# Mutating a helical minibinder against a Bacteroidota recombinase-domain protein

The starting design was an 88-residue helical minibinder that took up no well-defined position on its target, a resolvase/invertase-type recombinase catalytic domain-containing protein from Bacteroidota. All structures and effects on binding described here were computed, and none has been tested experimentally.

Target sequence: MAINKYHQVGEIDNVRCSIVEQSIDSKRAEFLKSVLTLNGYEVVVAQKSDDAFDVGVTDLLFNIQMAIYGRYLKTKEGKVITPEEWKRMA

Starting binder sequence: SDLERVLRLADQAIENAGDEARLERIAERLARTAVERFRDPEAAMRLVGKRTFYRAMNSGREDAMEVFKVVQLRLWAAYDRAEAEANQ

A model of the two together, with the target as the first chain:
């Protein structure tokens, strides 16, 4: 159940997930999967159409706003991923 | 305590959602207090972030969530400036 538009739980490929992003292209889906996996999350990616993917994580307490603005997500070099870097990656 | 002061400023920021000028002053004061009193940026960001995020979520107001973002970005910038100054 979503508390508001910033936290949604749903199913991706029949897996209950915290929804990260929906209807994104393959490049962005690969970026999200790579970063989230690196930071210890179990990621689920489902293709909805030709170049539209949904991405979620199995941690039902995960919230992307909290992760980004709380500095949870780091690159493999250990640098914090900024909100601008998160938005810029295509 | 320093913790209580920072958390009260976070609460005040949420209480002033929708008043941009006042929110800016509170967020700046919060960021300055945090940098001066807490040397661990990740701990400060998480503590303040949790407080403002869950207060915003529980309020149900969309502009309260913007407060969370404003506060976190001000803290982030303040700690970045402090780190840059220390490395000169």
């Amino acid at each position: 159940m979503a508390i508001n538009k910033y936290h949604q739980v749903g199913e991706i490929d029949n897996v209950r997930c915290s929804i990260v992003e929906q209807s994104i292209d393959s490049k962005r889906a690969e970026f999200l999967k790579s970063v989230l996996t690196l930071n210890g999350y179990e990621v689920v990616v489902a293709q909805k159409s030709d170049d539209a993917f949904d991405v979620g994580v199995t941690d039902l307490l995960f919230n992307i706003q909290m992760a980004i603005y709380g500095r949870y997500l780091k690159t493999k070099e250990g640098k914090v991923i900024t909100p601008e870097e998160w938005k810029r990656m295509a | 305590s320093d913790l209580e002061r920072v958390l009260r400023l976070a609460d005040q920021a949420i209480e002033n959602a929708g008043d941009e000028a006042r929110l800016e002053r509170i967020a700046e004061r919060l960021a300055r207090t945090a940098v001066e009193r807490f040397r661990d940026p990740e701990a400060a960001m998480r503590l303040v972030g949790k407080r403002t995020f869950y207060r915003a979520m529980n309020s149900g107001r969309e502009d309260a969530m913007e407060v969370f973002k404003v506060v976190q970005l001000r803290l982030w910038a303040a700690y970045d400036r402090a780190e840059a100054e220390a490395n000169q």

Every mutation was made in the binder. Each variant was compared with its parent, the best design up to that point, which at first was the starting design.

## Alanine 44 to threonine and arginine 46 to lysine

The first variant changed alanine 44 to threonine and arginine 46 to lysine, both in helix 3. With the parent's placement uncertain, neither residue had an identifiable partner. The variant's predicted grip on the target was about the same as before. Its placement was equally uncertain, and the mutations were not kept.

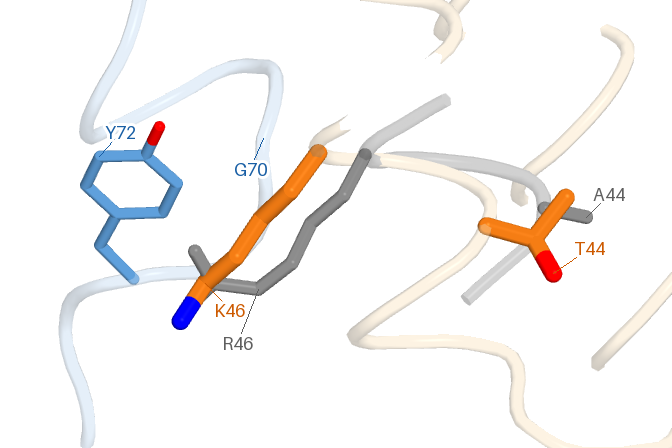
Arginine 46 to lysine and alanine 44 to threonine are shown with target Gly70 and Tyr72, with old side chains in gray, new ones in orange and target residues in blue. These views use one predicted model apiece and draw its polar contacts as dashes; the text follows the consensus of the predictions, so the two can differ.

## Glutamate 42 to proline and lysine 69 to aspartate

Glutamate 42 to proline in helix 3 was paired with lysine 69 to aspartate in helix 4, again at positions without known contacts. Introducing them left the predicted affinity essentially unchanged. This model could be interpreted, however: Asp69 lay against target Tyr69 and made a salt bridge and a backbone hydrogen bond with target Arg71, while Pro42 had no consistent partner. Those contacts brought no net gain, and the parent stayed.

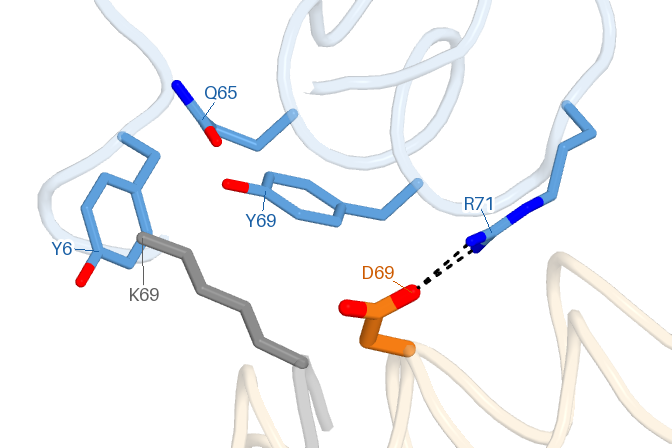
Lysine 69 to aspartate is shown with target Tyr6, Gln65, Tyr69 and Arg71.

## Arginine 46 to glutamate

Arginine 46 to glutamate reversed the charge of a residue whose partners were unknown. The computed effect on binding was negative. As a lone mutation, it suggested that an acid suited this position less well than arginine, though the model was too uncertain to show why.

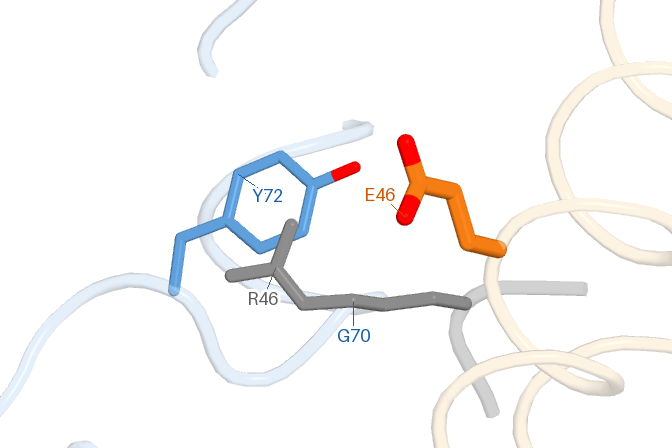
Arginine 46 to glutamate is shown with target Gly70 and Tyr72.

## Arginine 46 to serine and tryptophan 76 to glutamate

Arginine 46 to serine came with tryptophan 76 to glutamate in helix 4, replacing two large side chains that had no assigned contacts. Binding was predicted to be weaker than the parent's. No reliable arrangement emerged, and either mutation could have been responsible.

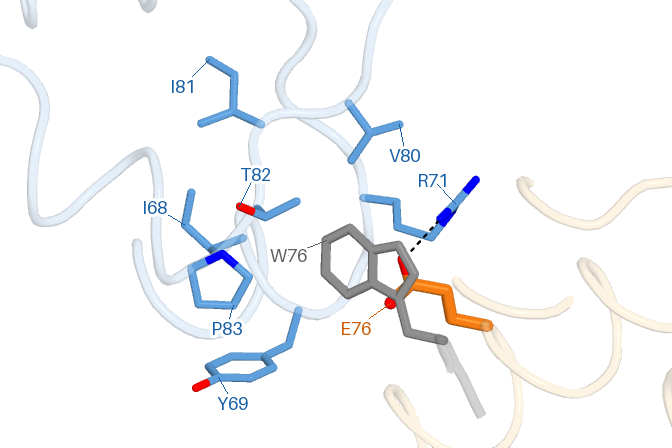
Tryptophan 76 to glutamate is shown with target residues including Ile68, Tyr69 and Arg71.

## Glutamate 66 to glutamine and glutamine 72 to lysine

Glutamate 66 to glutamine and glutamine 72 to lysine made helix 4 more positive, at two sites with no established partners. Together they decreased the modelled affinity. The binder still failed to settle on the target, so there were no contacts to explain the loss.

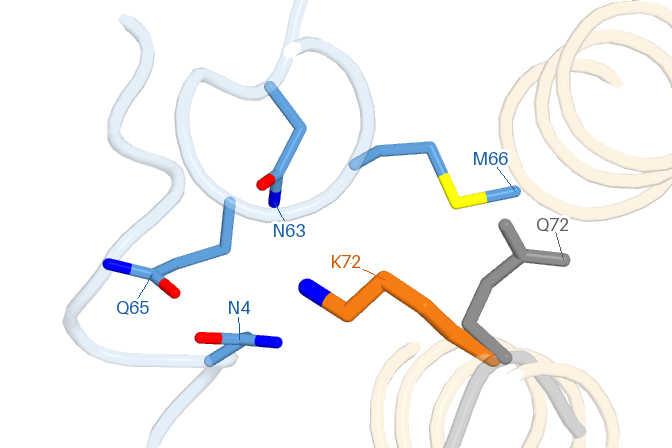
Glutamine 72 to lysine is shown with target Asn4, Asn63, Gln65 and Met66, with the old binder laid onto the new pose.

## Glutamine 12 to arginine and glutamate 28 to aspartate

Glutamine 12 to arginine in helix 1 was combined with glutamate 28 to aspartate in helix 2. Neither original residue could be placed against the target. The variant was expected to hold on about as tightly as the parent. Its docking remained unresolved, and it was set aside.

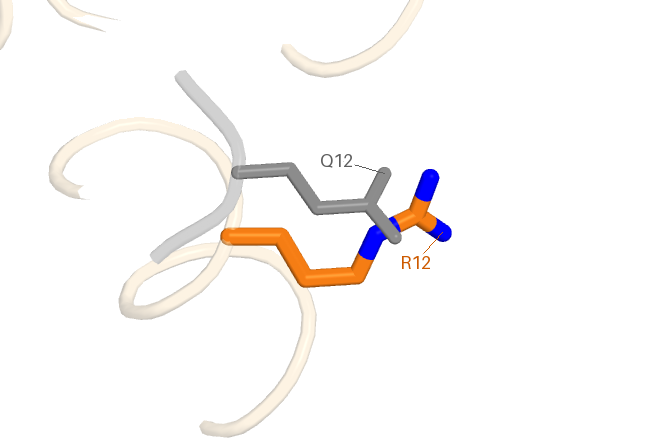
Glutamine 12 to arginine is shown, with no target residue close enough to be drawn.

## Tryptophan 76 to aspartate

Tryptophan 76 to aspartate exchanged a broad aromatic ring, its contacts still undefined, for a short acid. Introducing it lowered the predicted affinity. There was no trustworthy interface to inspect, but this single mutation implied that the tryptophan mattered, perhaps for the nonpolar surface it offered.

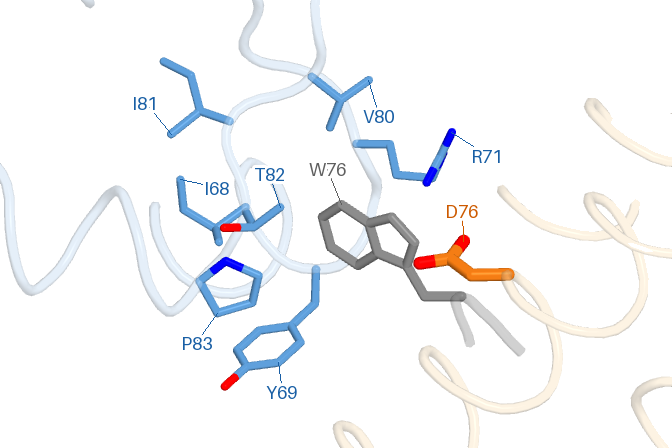
Tryptophan 76 to aspartate is shown with target residues including Tyr69, Arg71 and Pro83.

## Arginine 46 to glutamine and tryptophan 76 to arginine

Arginine 46 to glutamine and tryptophan 76 to arginine revisited two positions whose partners had yet to be established. Their predicted effect on binding was unfavorable, and the binder again found no definite seat. Variants with either charge at 76 had now fared worse, which pointed toward loss of the ring, although the mutation at 46 confounded this case.

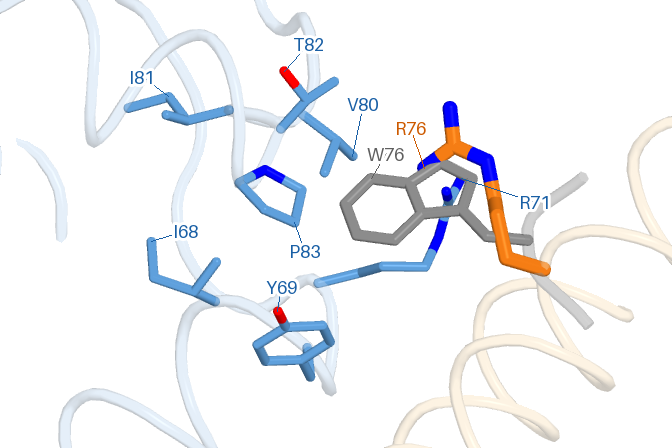
Tryptophan 76 to arginine is shown with target residues including Ile68, Tyr69 and Arg71.

## Phenylalanine 53 to isoleucine and phenylalanine 68 to leucine

Phenylalanine 53 to isoleucine in helix 3 accompanied phenylalanine 68 to leucine in helix 4. What the two rings touched in the parent was unclear. Modelled binding fell below that of the parent. Smaller aliphatic side chains may have packed less well, within the binder or against the target, but the uncertain structure could not confirm this.

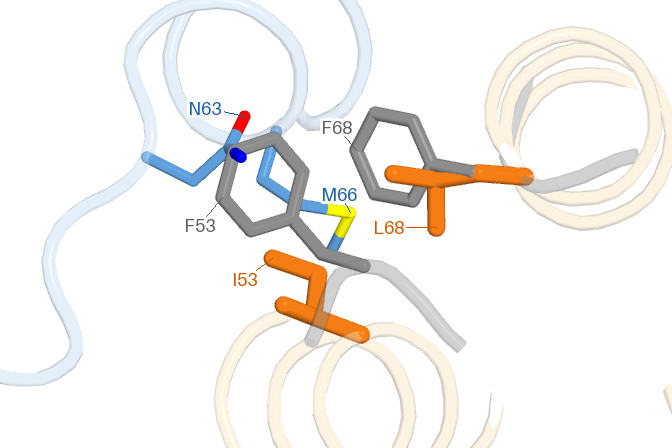
Phenylalanine 53 to isoleucine and phenylalanine 68 to leucine are shown with target Asn63 and Met66, with the old binder laid onto the new pose.

## Phenylalanine 68 to isoleucine and lysine 69 to arginine

Phenylalanine 68 to isoleucine and lysine 69 to arginine altered neighbors in helix 4, both without defined contacts. The pair reduced the binder's computed affinity. Each mutation preserved broad chemical character, so shape may have mattered, but no dependable interface was available to separate them.

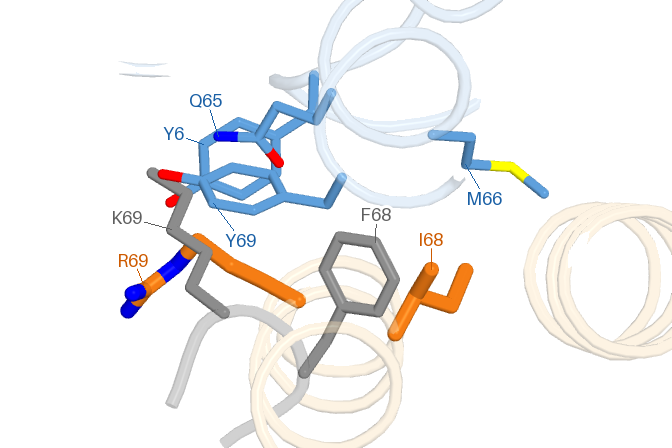
Phenylalanine 68 to isoleucine and lysine 69 to arginine are shown with target Tyr6, Gln65, Met66 and Tyr69.

## Methionine 57 to serine and aspartate 80 to glutamate

Methionine 57 to serine in helix 3 was made with aspartate 80 to glutamate in helix 4. The parent gave no contacts for either. The predicted grip was neither appreciably tighter nor looser. Ser57 formed a hydrogen bond with target Asn4, and Glu80 made no lasting contact. With no overall benefit, the mutations were dropped.

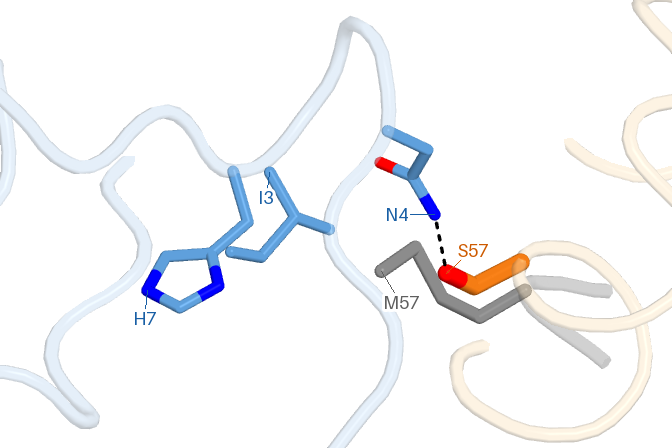
Methionine 57 to serine is shown with target Ile3, Asn4 and His7.

## Arginine 46 to leucine

Arginine 46 to leucine put a purely hydrophobic side chain at this position, still of unknown role. The substitution decreased the expected affinity, and the binder's placement stayed ambiguous. Since glutamate alone had also done worse, a long, basic side chain seemed to be preferred here.

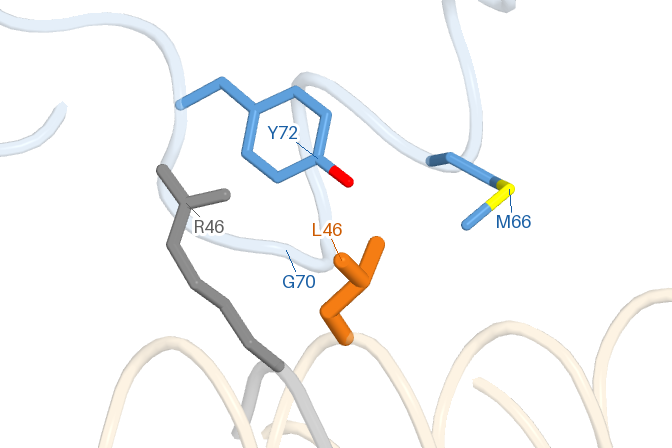
Arginine 46 to leucine is shown with target Met66, Gly70 and Tyr72.

## Arginine 46 to glutamine and phenylalanine 68 to lysine

Arginine 46 to glutamine was next combined with phenylalanine 68 to lysine, with no parental contacts to go on. The modelled effect on binding was roughly neutral. Gln46 rested against target Tyr72 and hydrogen-bonded to the backbone of target Arg71, while Lys68 only grazed target Gln65 and Tyr69. Neither a charge at 46 nor a ring at 68 appeared indispensable in this combination, but the parent was retained.

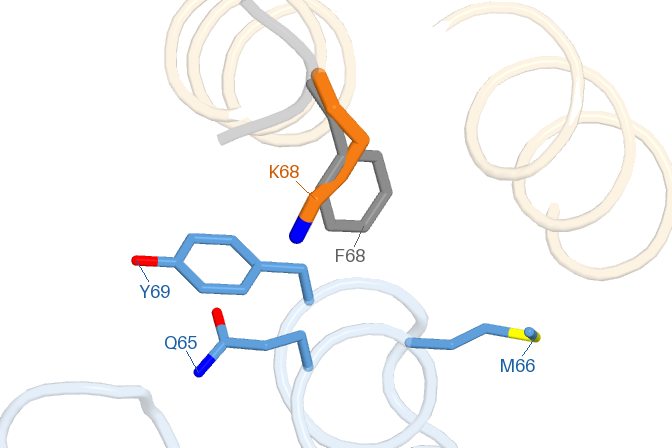
Phenylalanine 68 to lysine is shown with target Gln65, Met66 and Tyr69.

## Methionine 65 to isoleucine

Methionine 65 to isoleucine replaced a flexible helix 4 side chain, its partners undetermined, with a branched one. Predicted binding was on par with the parent's. The complex remained poorly defined, so this said little about what the position needed, and methionine stayed.

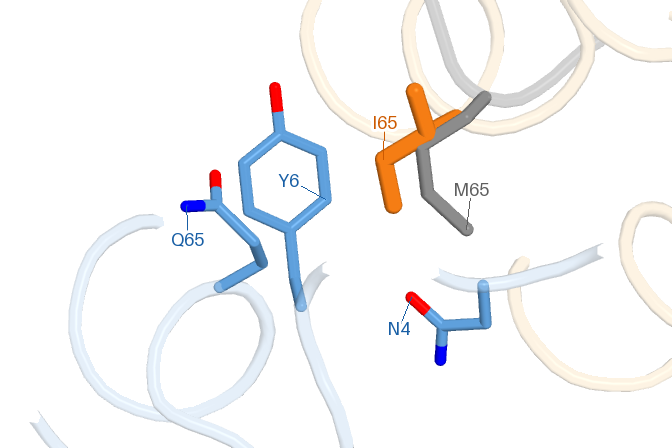
Methionine 65 to isoleucine is shown with target Asn4, Tyr6 and Gln65.

## Methionine 57 to arginine and lysine 69 to arginine

Methionine 57 to arginine and lysine 69 to arginine placed guanidinium groups at two sites without assigned contacts. These changes lowered the computed affinity and left the docking uncertain. Both variants carrying Arg69 had now done worse, though each also carried a second mutation.

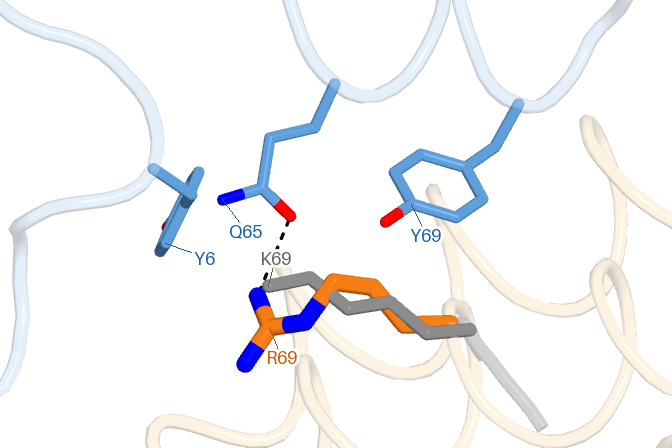
Lysine 69 to arginine is shown with target Tyr6, Gln65 and Tyr69.

## Lysine 69 to isoleucine and leucine 73 to valine

Lysine 69 to isoleucine and leucine 73 to valine lay one turn apart on helix 4, where neither original residue had a known partner. The variant's predicted grip was far tighter, and it became the parent. The binder now had a defined position, with Ile69 and Val73 both pressed against target Tyr69. Compact nonpolar side chains plausibly gave that ring a better surface to lie on, although this variant could not divide the credit between them.

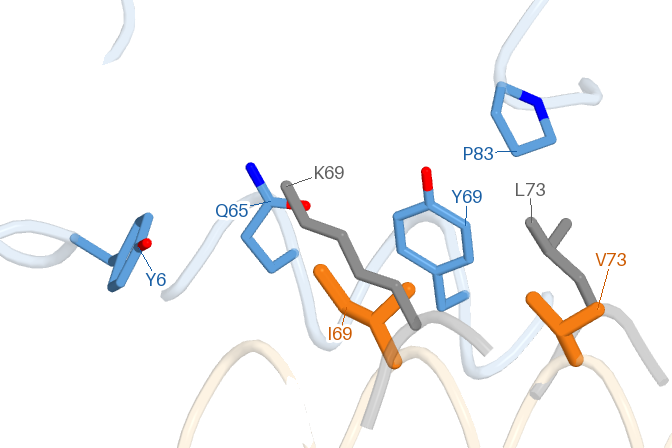
Lysine 69 to isoleucine and leucine 73 to valine are shown with target Tyr6, Gln65, Tyr69 and Pro83.

## Arginine 46 to lysine and glycine 49 to alanine

Arginine 46 to lysine and glycine 49 to alanine both fell in helix 3. In the new parent, Arg46 lay against target Tyr72 and made a backbone hydrogen bond with it, but also came close to the like charge of target Lys74. Gly49 had no regular contact.

Introducing the pair increased the predicted affinity, and both were carried forward. Lys46 kept the interactions with target Tyr72 without the close approach to target Lys74. Ala49 brushed target Gly70, and binder Phe68 gained packing against target Tyr69. Reduced repulsion may have helped, as may alanine's greater preference for a helix, but neither mutation was tested alone.

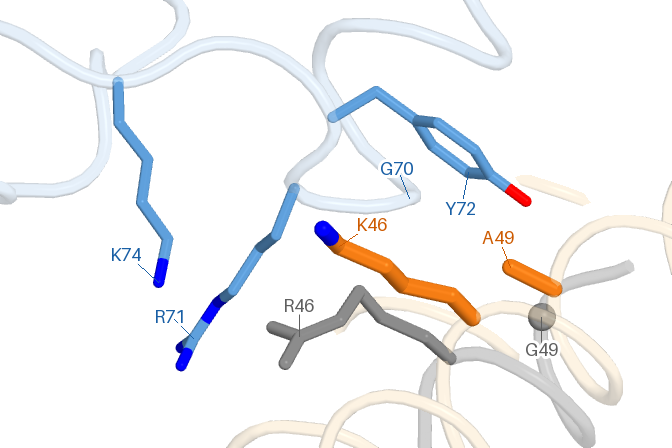
Arginine 46 to lysine and glycine 49 to alanine are shown with target Gly70, Arg71, Tyr72 and Lys74.

## Isoleucine 69 to lysine

Isoleucine 69 to lysine restored the starting residue where the parent's isoleucine lay against target Tyr69. The computed effect on binding was positive, and this variant became the parent.

Lys69 still packed against target Tyr69, and it also lay along target Gln65 and hydrogen-bonded to it. Elsewhere, binder Met57 came to rest on target Tyr6. Lysine probably suited the site because its hydrocarbon stem could cover the ring while its amino group reached a polar partner. Since isoleucine proved dispensable, Val73 was the likelier source of the earlier large gain, though it was never tested alone.

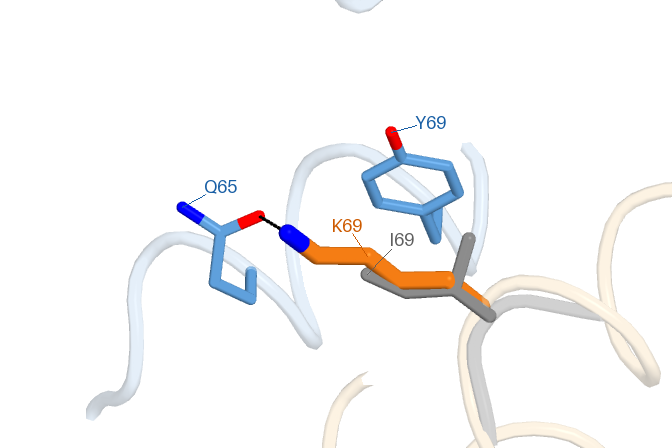
Isoleucine 69 to lysine is shown with target Gln65 and Tyr69.

## Arginine 61 to glutamate and aspartate 80 to glutamate

Arginine 61 to glutamate, in a loop, was paired with aspartate 80 to glutamate. Arg61 had made only glancing contact with target Tyr6, while Asp80 formed a salt bridge with target Arg71.

Binding was predicted to be weaker than the parent's, and the variant was discarded. Glu80 preserved the salt bridge, but Glu61 had no stable partner. Binder Glu62 gained backbone hydrogen bonds with target Lys5 and Tyr6, while binder Glu42 lost its salt bridge with target Lys74. The binder may have shifted, gaining at one edge and losing more at the other, but which mutation was responsible remained open.

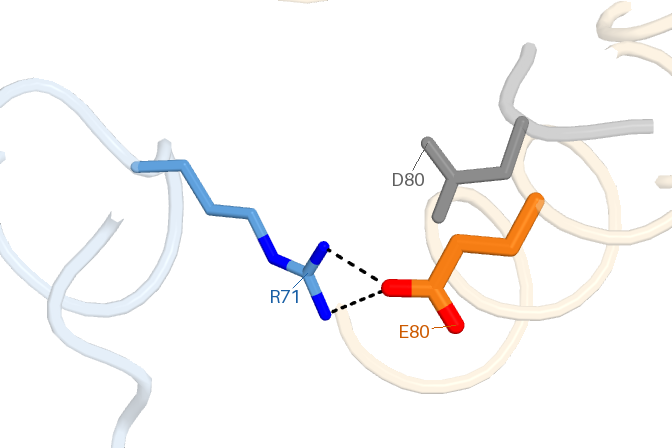
Aspartate 80 to glutamate is shown with target Arg71.

## What the predictions favor for this target

The best design came from the isoleucine 69 to lysine variant. It differed from the start by arginine 46 to lysine, glycine 49 to alanine and leucine 73 to valine. Its interface was confidently modelled, and its predicted binding was far stronger than the starting design's.

Final binder sequence: SDLERVLRLADQAIENAGDEARLERIAERLARTAVERFRDPEAAMKLVAKRTFYRAMNSGREDAMEVFKVVQVRLWAAYDRAEAEANQ

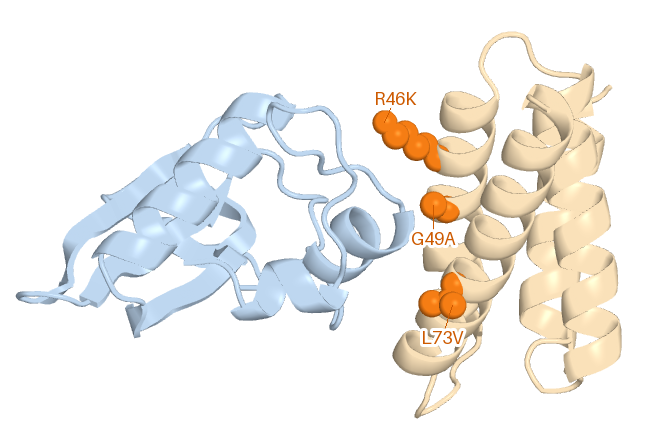
The final complex is shown with the target in pale blue, the binder in pale orange and the side chains that differ from the start as orange spheres.

The predictions favored a binder that presented helices 3 and 4 and surrounded target Tyr69. Binder Phe68, Lys69, Gln72 and Val73 all packed against that residue, and Trp76 hydrogen-bonded to its backbone while covering target Gly70 and Arg71. The preferred side chains were a small hydrophobe at 73, a large aromatic at 76 and, at 69, a lysine able to reach target Gln65.

Aromatic and methionine side chains extended the modelled interface. Binder Phe53 met target Asn63 and Met66, Phe68 also touched that methionine, and Tyr54 met target His7. Binder Met57 and Met65 lay against target Tyr6, with Met65 also reaching target Gln65. Around the target's basic patch, the favored design placed acids at 42 and 80, opposite target Lys74 and Arg71 respectively, a lysine at 46 against target Tyr72, and an alanine at 49 beside target Gly70.

The clearest things to avoid, judged on the starting design, were glutamate or leucine at 46 and aspartate at 76. On the weaker evidence of paired mutations, the predictions also disfavored other charged residues at 76, arginine at 69, lysine at 72, branched aliphatic replacements for Phe53 and Phe68, and glutamate at 61.